Designing a minibinder against RuvC

The surface our binder covers is mostly helical, with a strand and a few loops at its margins. It belongs to RuvC, a crossover junction endodeoxyribonuclease from the PVC group.

Here is the target: MKVLGIDASLRGTGLAVIELEGSRLAARHWEVVKMPPKAPHSECLRTIRARMDAVLAEHRPAAAAVEGGFFFKNAKVAMVLGEVRGVAIASCAAAGVPVFEYSPRRAKQNVTGWGAAPKEQVAKMVKAVLGLAEIPPADATDAFALALCHAQTRRDVLPGEPI

And here is our 90-residue starting binder: PSFAEDLAELSDEEVEAVIAVLRIMARPGGRREAFEEILKHPVDSPAARLLARAVVGGDRMILELLELIEERPPNREPAREVYDEVVRRQ

Predicted starting complex, target first:
């Protein structure tokens, strides 16, 4: 079973694919969709769509995991993240891949036992769990943590409904 | 790598250290303490990989790892003890 993790960001969306087979967890892909600071907003979204479609076509995951939750601190940031999420979710839907939401707290709890864990601890655990040669960039690490959260949720508890 | 592959890289003493962390996990409320113990080790080490996958994977993965460890004569008895503790805790 393959799971795609998506850490949505206008200029640094993390994409990560894991595969779970019995006790084996393997990283199959990761990337960060990096965009220049001055790249037009629409170009960022187009590039994210293109990378999403390519990753979905190549890896054909059974599910995607995206960061859920409500962002109250900055409406402008929340709107931009919603646009990126919308692009990613639409790409998944077009590929027939169900999308599930996980809070950052739940993803951190899953990989470290601590919902408020420092990002360094999250990164170390992701590296260890997947046997990665190096710690990936934070956006890819966060995408891995989301994918791992979904993979473990399907095994131990009832998953939520897809969005 | 598989559990068997990572186990093959460990000495019996290193496997004893793995069992000690799994015993922490078997205690009520021991999950966070087990993660803290894992993070004290180099994350590249086979021991850290084994422990991380077992503890993140939950009781089923922990029991699977302990079954493999039990196949090693020096580690059999302590592995069985922790196995029984995990089963009883469920």
């Amino acid at each position: 079973m393959k799971v795609l993790g998506i850490d949505a960001s206008l200029r640094g969306t993390g994409l990560a694919v894991i595969e779970l087979e019995g006790s084996r967890l393997a990283a199959r892909h990761w990337e960060v969709v990096k965009m220049p600071p001055k790249a037009p907003h629409s170009e960022c979204l187009r590039t994210i769509r293109a990378r999403m479609d390519a990753v979905l076509a190549e890896h054909r995951p059974a599910a995607a995991a995206v960061e859920g939750g409500f962002f109250f601190k900055n409406a402008k940031v929340a709107m931009v993240l919603g646009e990126v999420r919308g692009v990613a979710i639409a790409s998944c839907a077009a590929a027939g891949v169900p999308v599930f939401e996980y809070s950052p707290r739940r993803a951190k709890q899953n990989v470290t036992g601590w919902g408020a864990a420092p990002k360094e601890q999250v990164a170390k655990m992701v590296k260890a769990v997947l046997g990665l040669a190096e710690i990936p960039p934070a956006d890819a690490t966060d995408a891995f943590a989301l994918a791992l959260c979904h993979a473990q949720t399907r095994r131990d508890v009832l998953p939520g409904e897809p969005i | 790598p598989s559990f068997a592959e990572d186990l093959a890289e460990l000495s019996d003493e290193e496997v004893e250290a793995v069992i000690a962390v799994l015993r922490i996990m078997a205690r009520p409320g021991g999950r966070r303490e087990a993660f803290e113990e894992i993070l004290k080790h180099p994350v590249d080490s086979p021991a850290a990989r084994l422990l991380a996958r077992a503890v993140v994977g939950g009781d089923r993965m922990i029991l699977e790892l302990l079954e493999l460890i039990e196949e090693r004569p020096p580690n059999r008895e302590p592995a069985r003890e922790v196995y029984d503790e995990v089963v009883r805790r469920q």

Every contact and effect we discuss is computed from predicted structures scored at the interface, not measured. Each trial adds mutations to the parent, the best binder up to that point.

Trial 1 makes S2A, V43A, A52Y and M61A. Binder S2 grazes the target's R24, V43 meets its K124 and K127, A52 its A128 and V129, and M61 its S23 and R155. Predicted binding is much weaker, and the variant cannot be placed reliably. Tyrosine may crowd the spot alanine filled, though any of the four could be responsible.

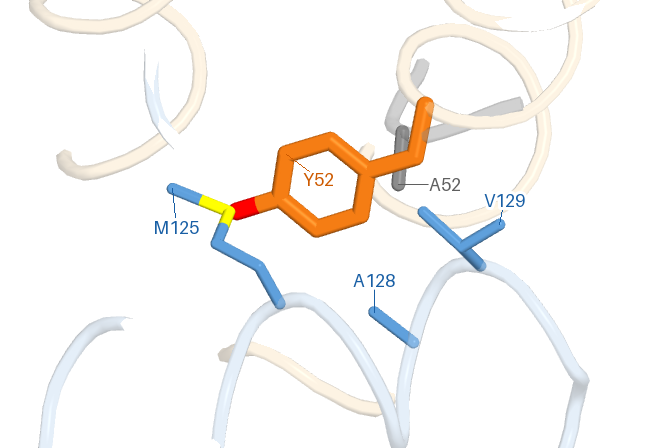
A52Y near the target's M125, A128 and V129, with the old side chain gray, the new one orange and target residues blue. Throughout, dashed lines are the polar contacts of just the one model drawn; only those that persist from model to model count as bonds in the text.

Trial 2 combines I38F, A52V, R53M and G57R. Binder I38 leans on the target's M125, A52 and R53 share its V129, and G57 skims its Q152 and D156. This variant is far inferior by the score, again with no dependable placement. Three side chains grow, so crowding is plausible.

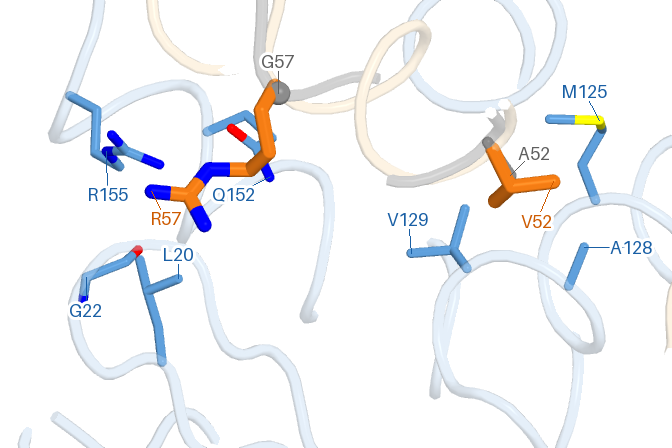
G57R and A52V, laid onto the parent's pose, near the target's A128, V129, Q152 and R155.

Trial 3 pairs F35R with D44K. Binder F35 lies across the target's V111, T112, G113 and M125, while D44 brushes its K127. The pair is predicted to destabilize the complex severely, leaving the binding mode uncertain. A charge probably suits that largely nonpolar patch poorly, and lysine may repel the target's K127.

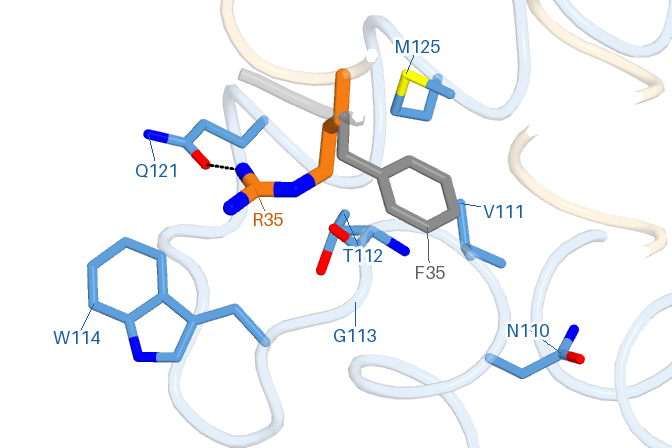
F35R with the target's V111, T112, G113 and M125.

Trial 4 tries R53W and V56S. Both old residues touch the target's V129, and the valine also reaches its V111 and Q152. Predicted binding is far weaker, and no trustworthy arrangement emerges. Serine may give up useful hydrophobic contact, or tryptophan may not fit.

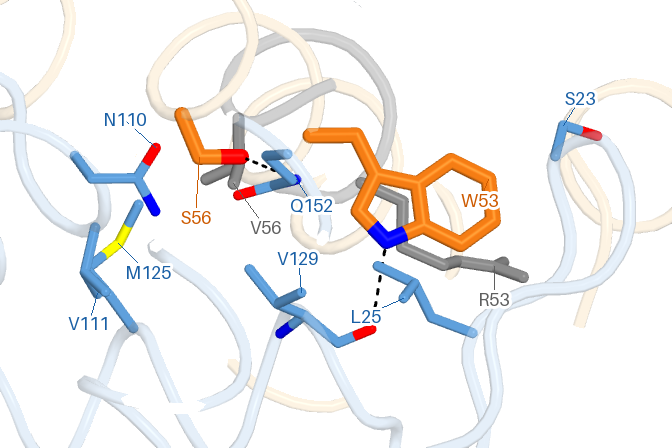
V56S and R53W with the target's L25, V111, V129 and Q152.

Trial 5 brings L39Y and V43L. Binder L39 rests against the target's Q121, K124 and M125, and V43, in a loop, against its K124 and K127. The result is superior by the score and becomes the parent. Y39 hydrogen-bonds to the target's T112 backbone while keeping Q121 and M125, and L43 now meets the target's K124 and M125. Either the new bond or the longer reach could explain the gain.

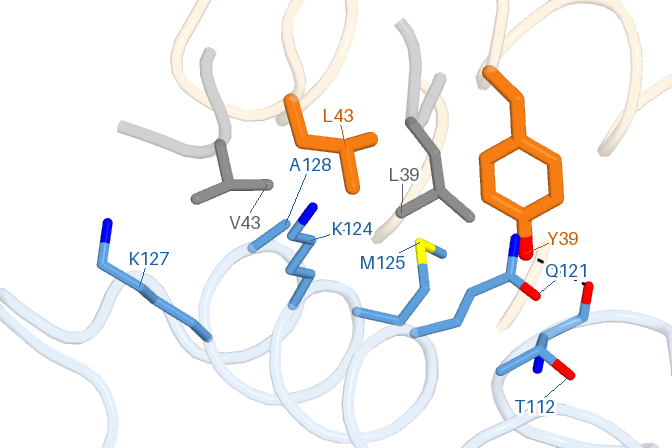
L39Y and V43L with the target's T112, Q121, K124 and M125.

Trial 6 makes R31P, Y39M, L43K and M61R. Besides the two residues just installed, this replaces R31, which hydrogen-bonds to the target's backbone at Q109 and N110, and M61, which touches its S23 and L25. The set is predicted to destabilize the complex greatly, with no credible docking. Proline can disrupt a helix, and the new positive charges face an already basic surface, so we have several suspects.

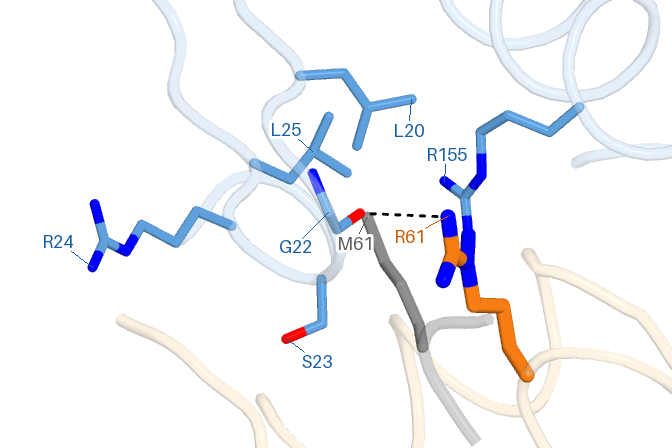
M61R near the target's S23, R24, L25 and R155.

Trial 7 combines F35G, Y39L and V55F. Binder F35 covers the target's V111 to G113 and M125, Y39 bonds to its T112, and V55 has no lasting contact. Predicted binding is stronger, and this is our new parent. The binder shifts, and F55 takes over the very patch F35 held, while L39 returns to the target's Q121, K124 and M125. Glycine probably makes room for a ring arriving from the neighboring helix.

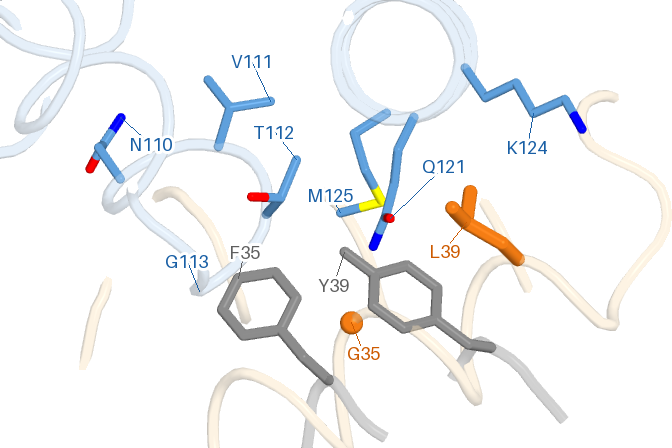
Y39L and F35G with the target's T112, Q121, K124 and M125.

Trial 8 tries G35V, F55V and G58F. Of these, F55 holds that patch, while G35 only grazes the target's T112 and M125, and G58 its D156. By the score there is little difference, so the parent stays. V55 keeps only the target's M125, but V35 meets its T112, Q121 and M125, and F58 its Q152 and R154. Those additions may make up for the missing ring.

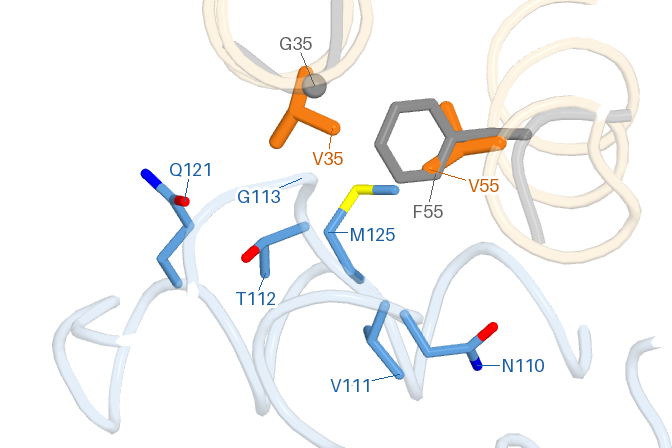
F55V and G35V with the target's V111, T112, Q121 and M125.

Trial 9 makes D6E and R27Q, at positions with no persistent target contact. Predicted binding is essentially unchanged, and neither is kept. The new side chains do not engage the target either, which likely explains the tie.

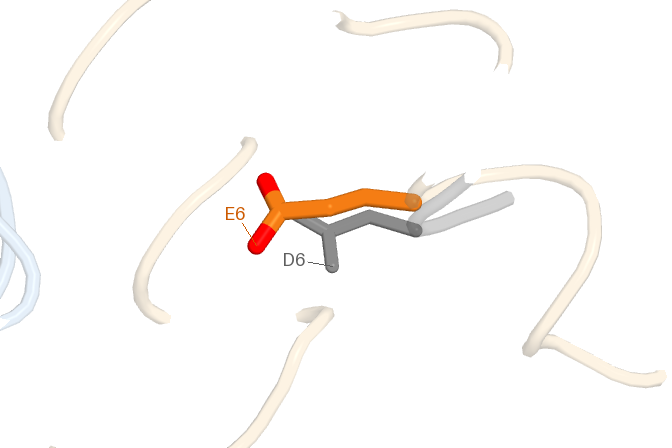
D6E, with no target residue near enough to draw.

Trial 10 brings L39V, L43A, F55H and M61L. Binder L39 and L43 together span the target's Q121, K124, M125 and K127, F55 covers its V111 patch, and M61 touches its S23 and R155. The variant is markedly inferior by the score. V39 and L61 keep their partners, but A43 loses the target's K124, and H55 loses its G113 and M125 despite bonding to its V111 backbone. One hydrogen bond seems poor payment for that nonpolar contact.

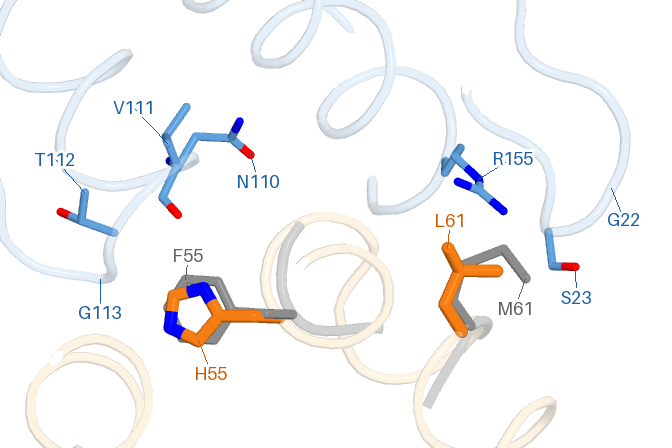
F55H and M61L with the target's S23, V111, T112 and R155.

Trial 11 pairs F3A with R53Q. Binder F3 touches the target's S23, and R53 hydrogen-bonds to its backbone at L25 and V129. The complex is predicted to be about as stable as before, and we keep the parent. Q53 preserves both bonds and nestles against the target's R24 and L25, so the charge appears dispensable. A3 loses contact and binder E5 loses its salt bridge to the target's R24, perhaps offsetting any gain.

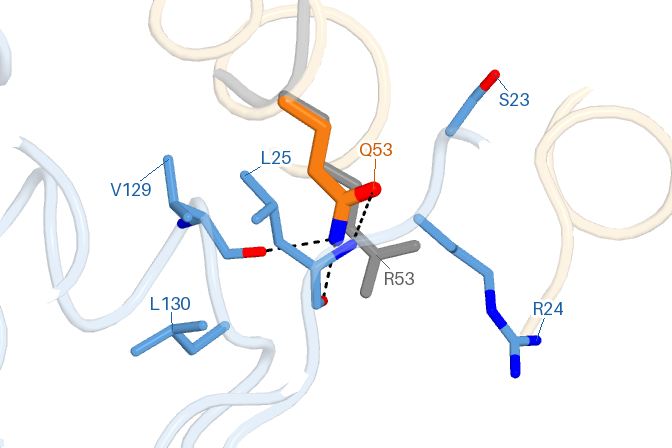
R53Q with the target's R24, L25 and V129.

Trial 12 makes F3L, E5D and V56L. Binder F3 meets the target's S23, E5 pairs with its R24, and V56 sits against its V129 and L148. Predicted binding comes out much weaker. L3 and D5 hardly reach their partners, while L56 adds the target's N110. Since trial 11 tolerated losing those first two contacts, leucine may be too bulky at 56.

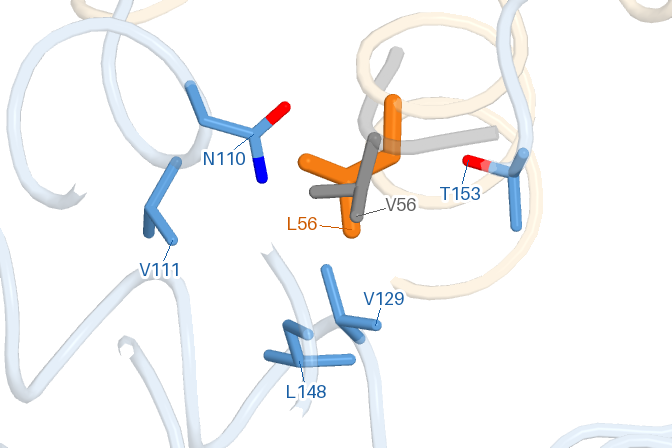
V56L with the target's N110, V129 and L148.

Trial 13 combines E36M, L43R and A52E. Binder E36 skims the target's Q121, L43 lies along its K124 and K127, and A52 against its A128 and V129. Together they are predicted to destabilize the complex sharply, and the binder finds no convincing position. Arginine beside two lysines and glutamate against nonpolar side chains are both likely liabilities.

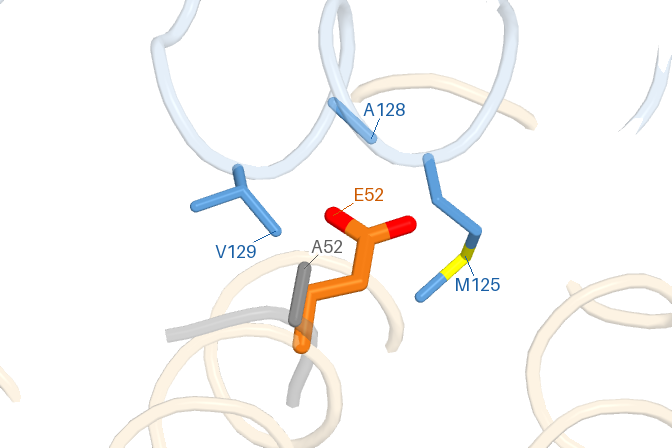
A52E with the target's M125, A128 and V129.

Trial 14 tries F3P, L39F and D59I. Binder F3 hydrogen-bonds through its backbone to the target's S23, L39 touches its Q121, K124 and M125, and D59 has no regular partner. This one is far inferior by the score. P3 loses the bond, I59 remains unengaged, and F39 trades the target's K124 for T112, without the hydroxyl tyrosine offered. Binder R32 also leaves the target's W114, but the contacts do not settle the cause.

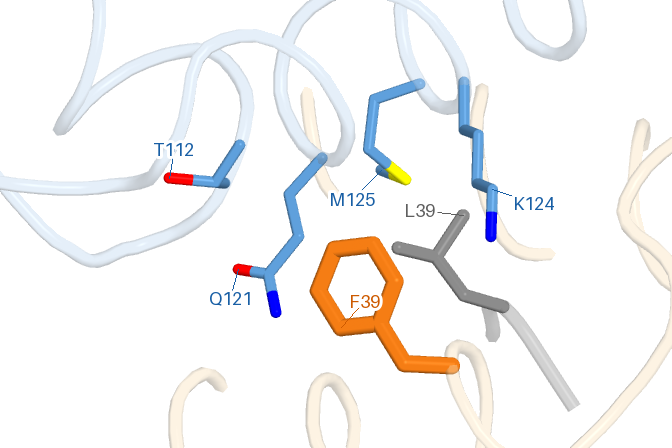
L39F with the target's T112, Q121, K124 and M125.

Trial 15 makes F3A, D6E, R53Q and M61A. Binder F3 and M61 touch the target's S23, M61 also its R155, R53 bonds to its L25 and V129, and D6 is unengaged. The combination is predicted to stabilize the complex and becomes the parent. Now A3, Q53 and the P1 backbone gather around the target's R24, and E6 takes over the salt bridge from E5. A61 gives up the target's R155, and binder R60 no longer sits near that like charge. Three of these mutations appeared in ties earlier, so the gain probably comes from the combination or from M61A.

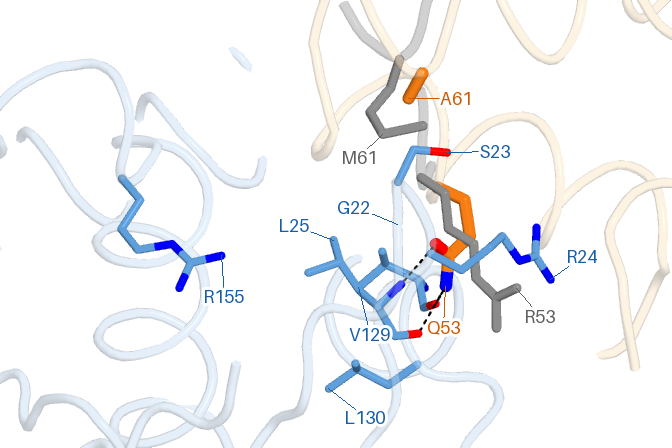
R53Q and M61A with the target's S23, R24, L25, V129 and R155.

Trial 16 brings P1W, E36T and V56S. Binder P1 bonds through its backbone to the target's R24, E36 brushes its Q121, and V56 touches its L25, V129 and L148. Predicted binding is considerably weaker. W1 and T36 keep the old contacts, but S56 retains only the target's V129, and binder R49 and Q53 loosen nearby. Lost hydrophobic contact at 56 is the likeliest reason.

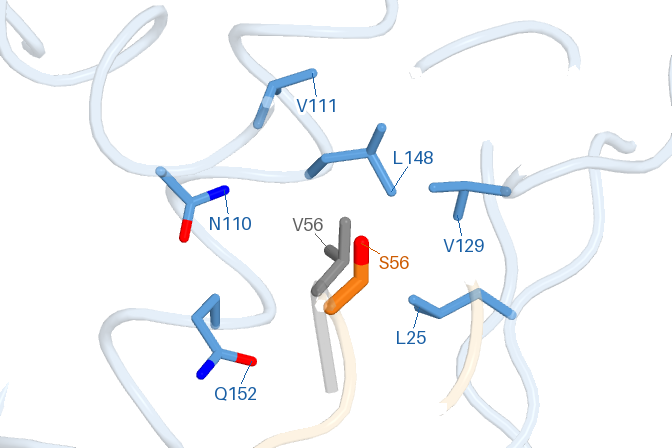
V56S with the target's L25, V129 and L148.

The best design overall comes from trial 15. It carries F3A, D6E, F35G, V43L, R53Q, V55F and M61A, has a confidently modelled interface, and is far superior to the start by the score.

Here is its sequence: PSAAEELAELSDEEVEAVIAVLRIMARPGGRREAGEEILKHPLDSPAARLLAQAFVGGDRAILELLELIEERPPNREPAREVYDEVVRRQ

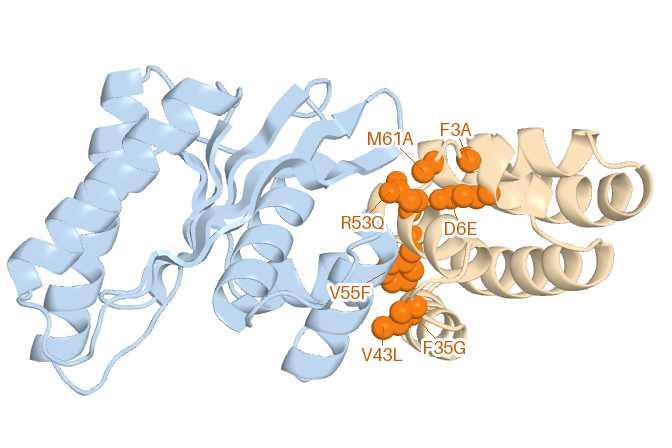
The final complex, with the target pale blue, the binder pale orange and side chains that differ from the start as orange spheres.

So what does this target want? Since mutations always came in groups, the lessons are inferences. The predictions favor nonpolar cover for the target's V111 to G113 and M125, best supplied here by binder F55 with glycine at 35. They favor leucines at binder 39 and 43 along the target's Q121 to K127, though tyrosine also served at 39. Around the target's V129, they favor alanine at binder 52 and valine at 56, since every variant changing either fared much worse.

At the polar edge, they favor a hydrogen-bond donor at binder 53, glutamine or arginine, for the target's L25 and V129 backbone, and an acid in the binder's first helix for the target's R24. They argue against positive charge at binder 35 or 43, anything larger than alanine at 52, and either serine or extra bulk at 56.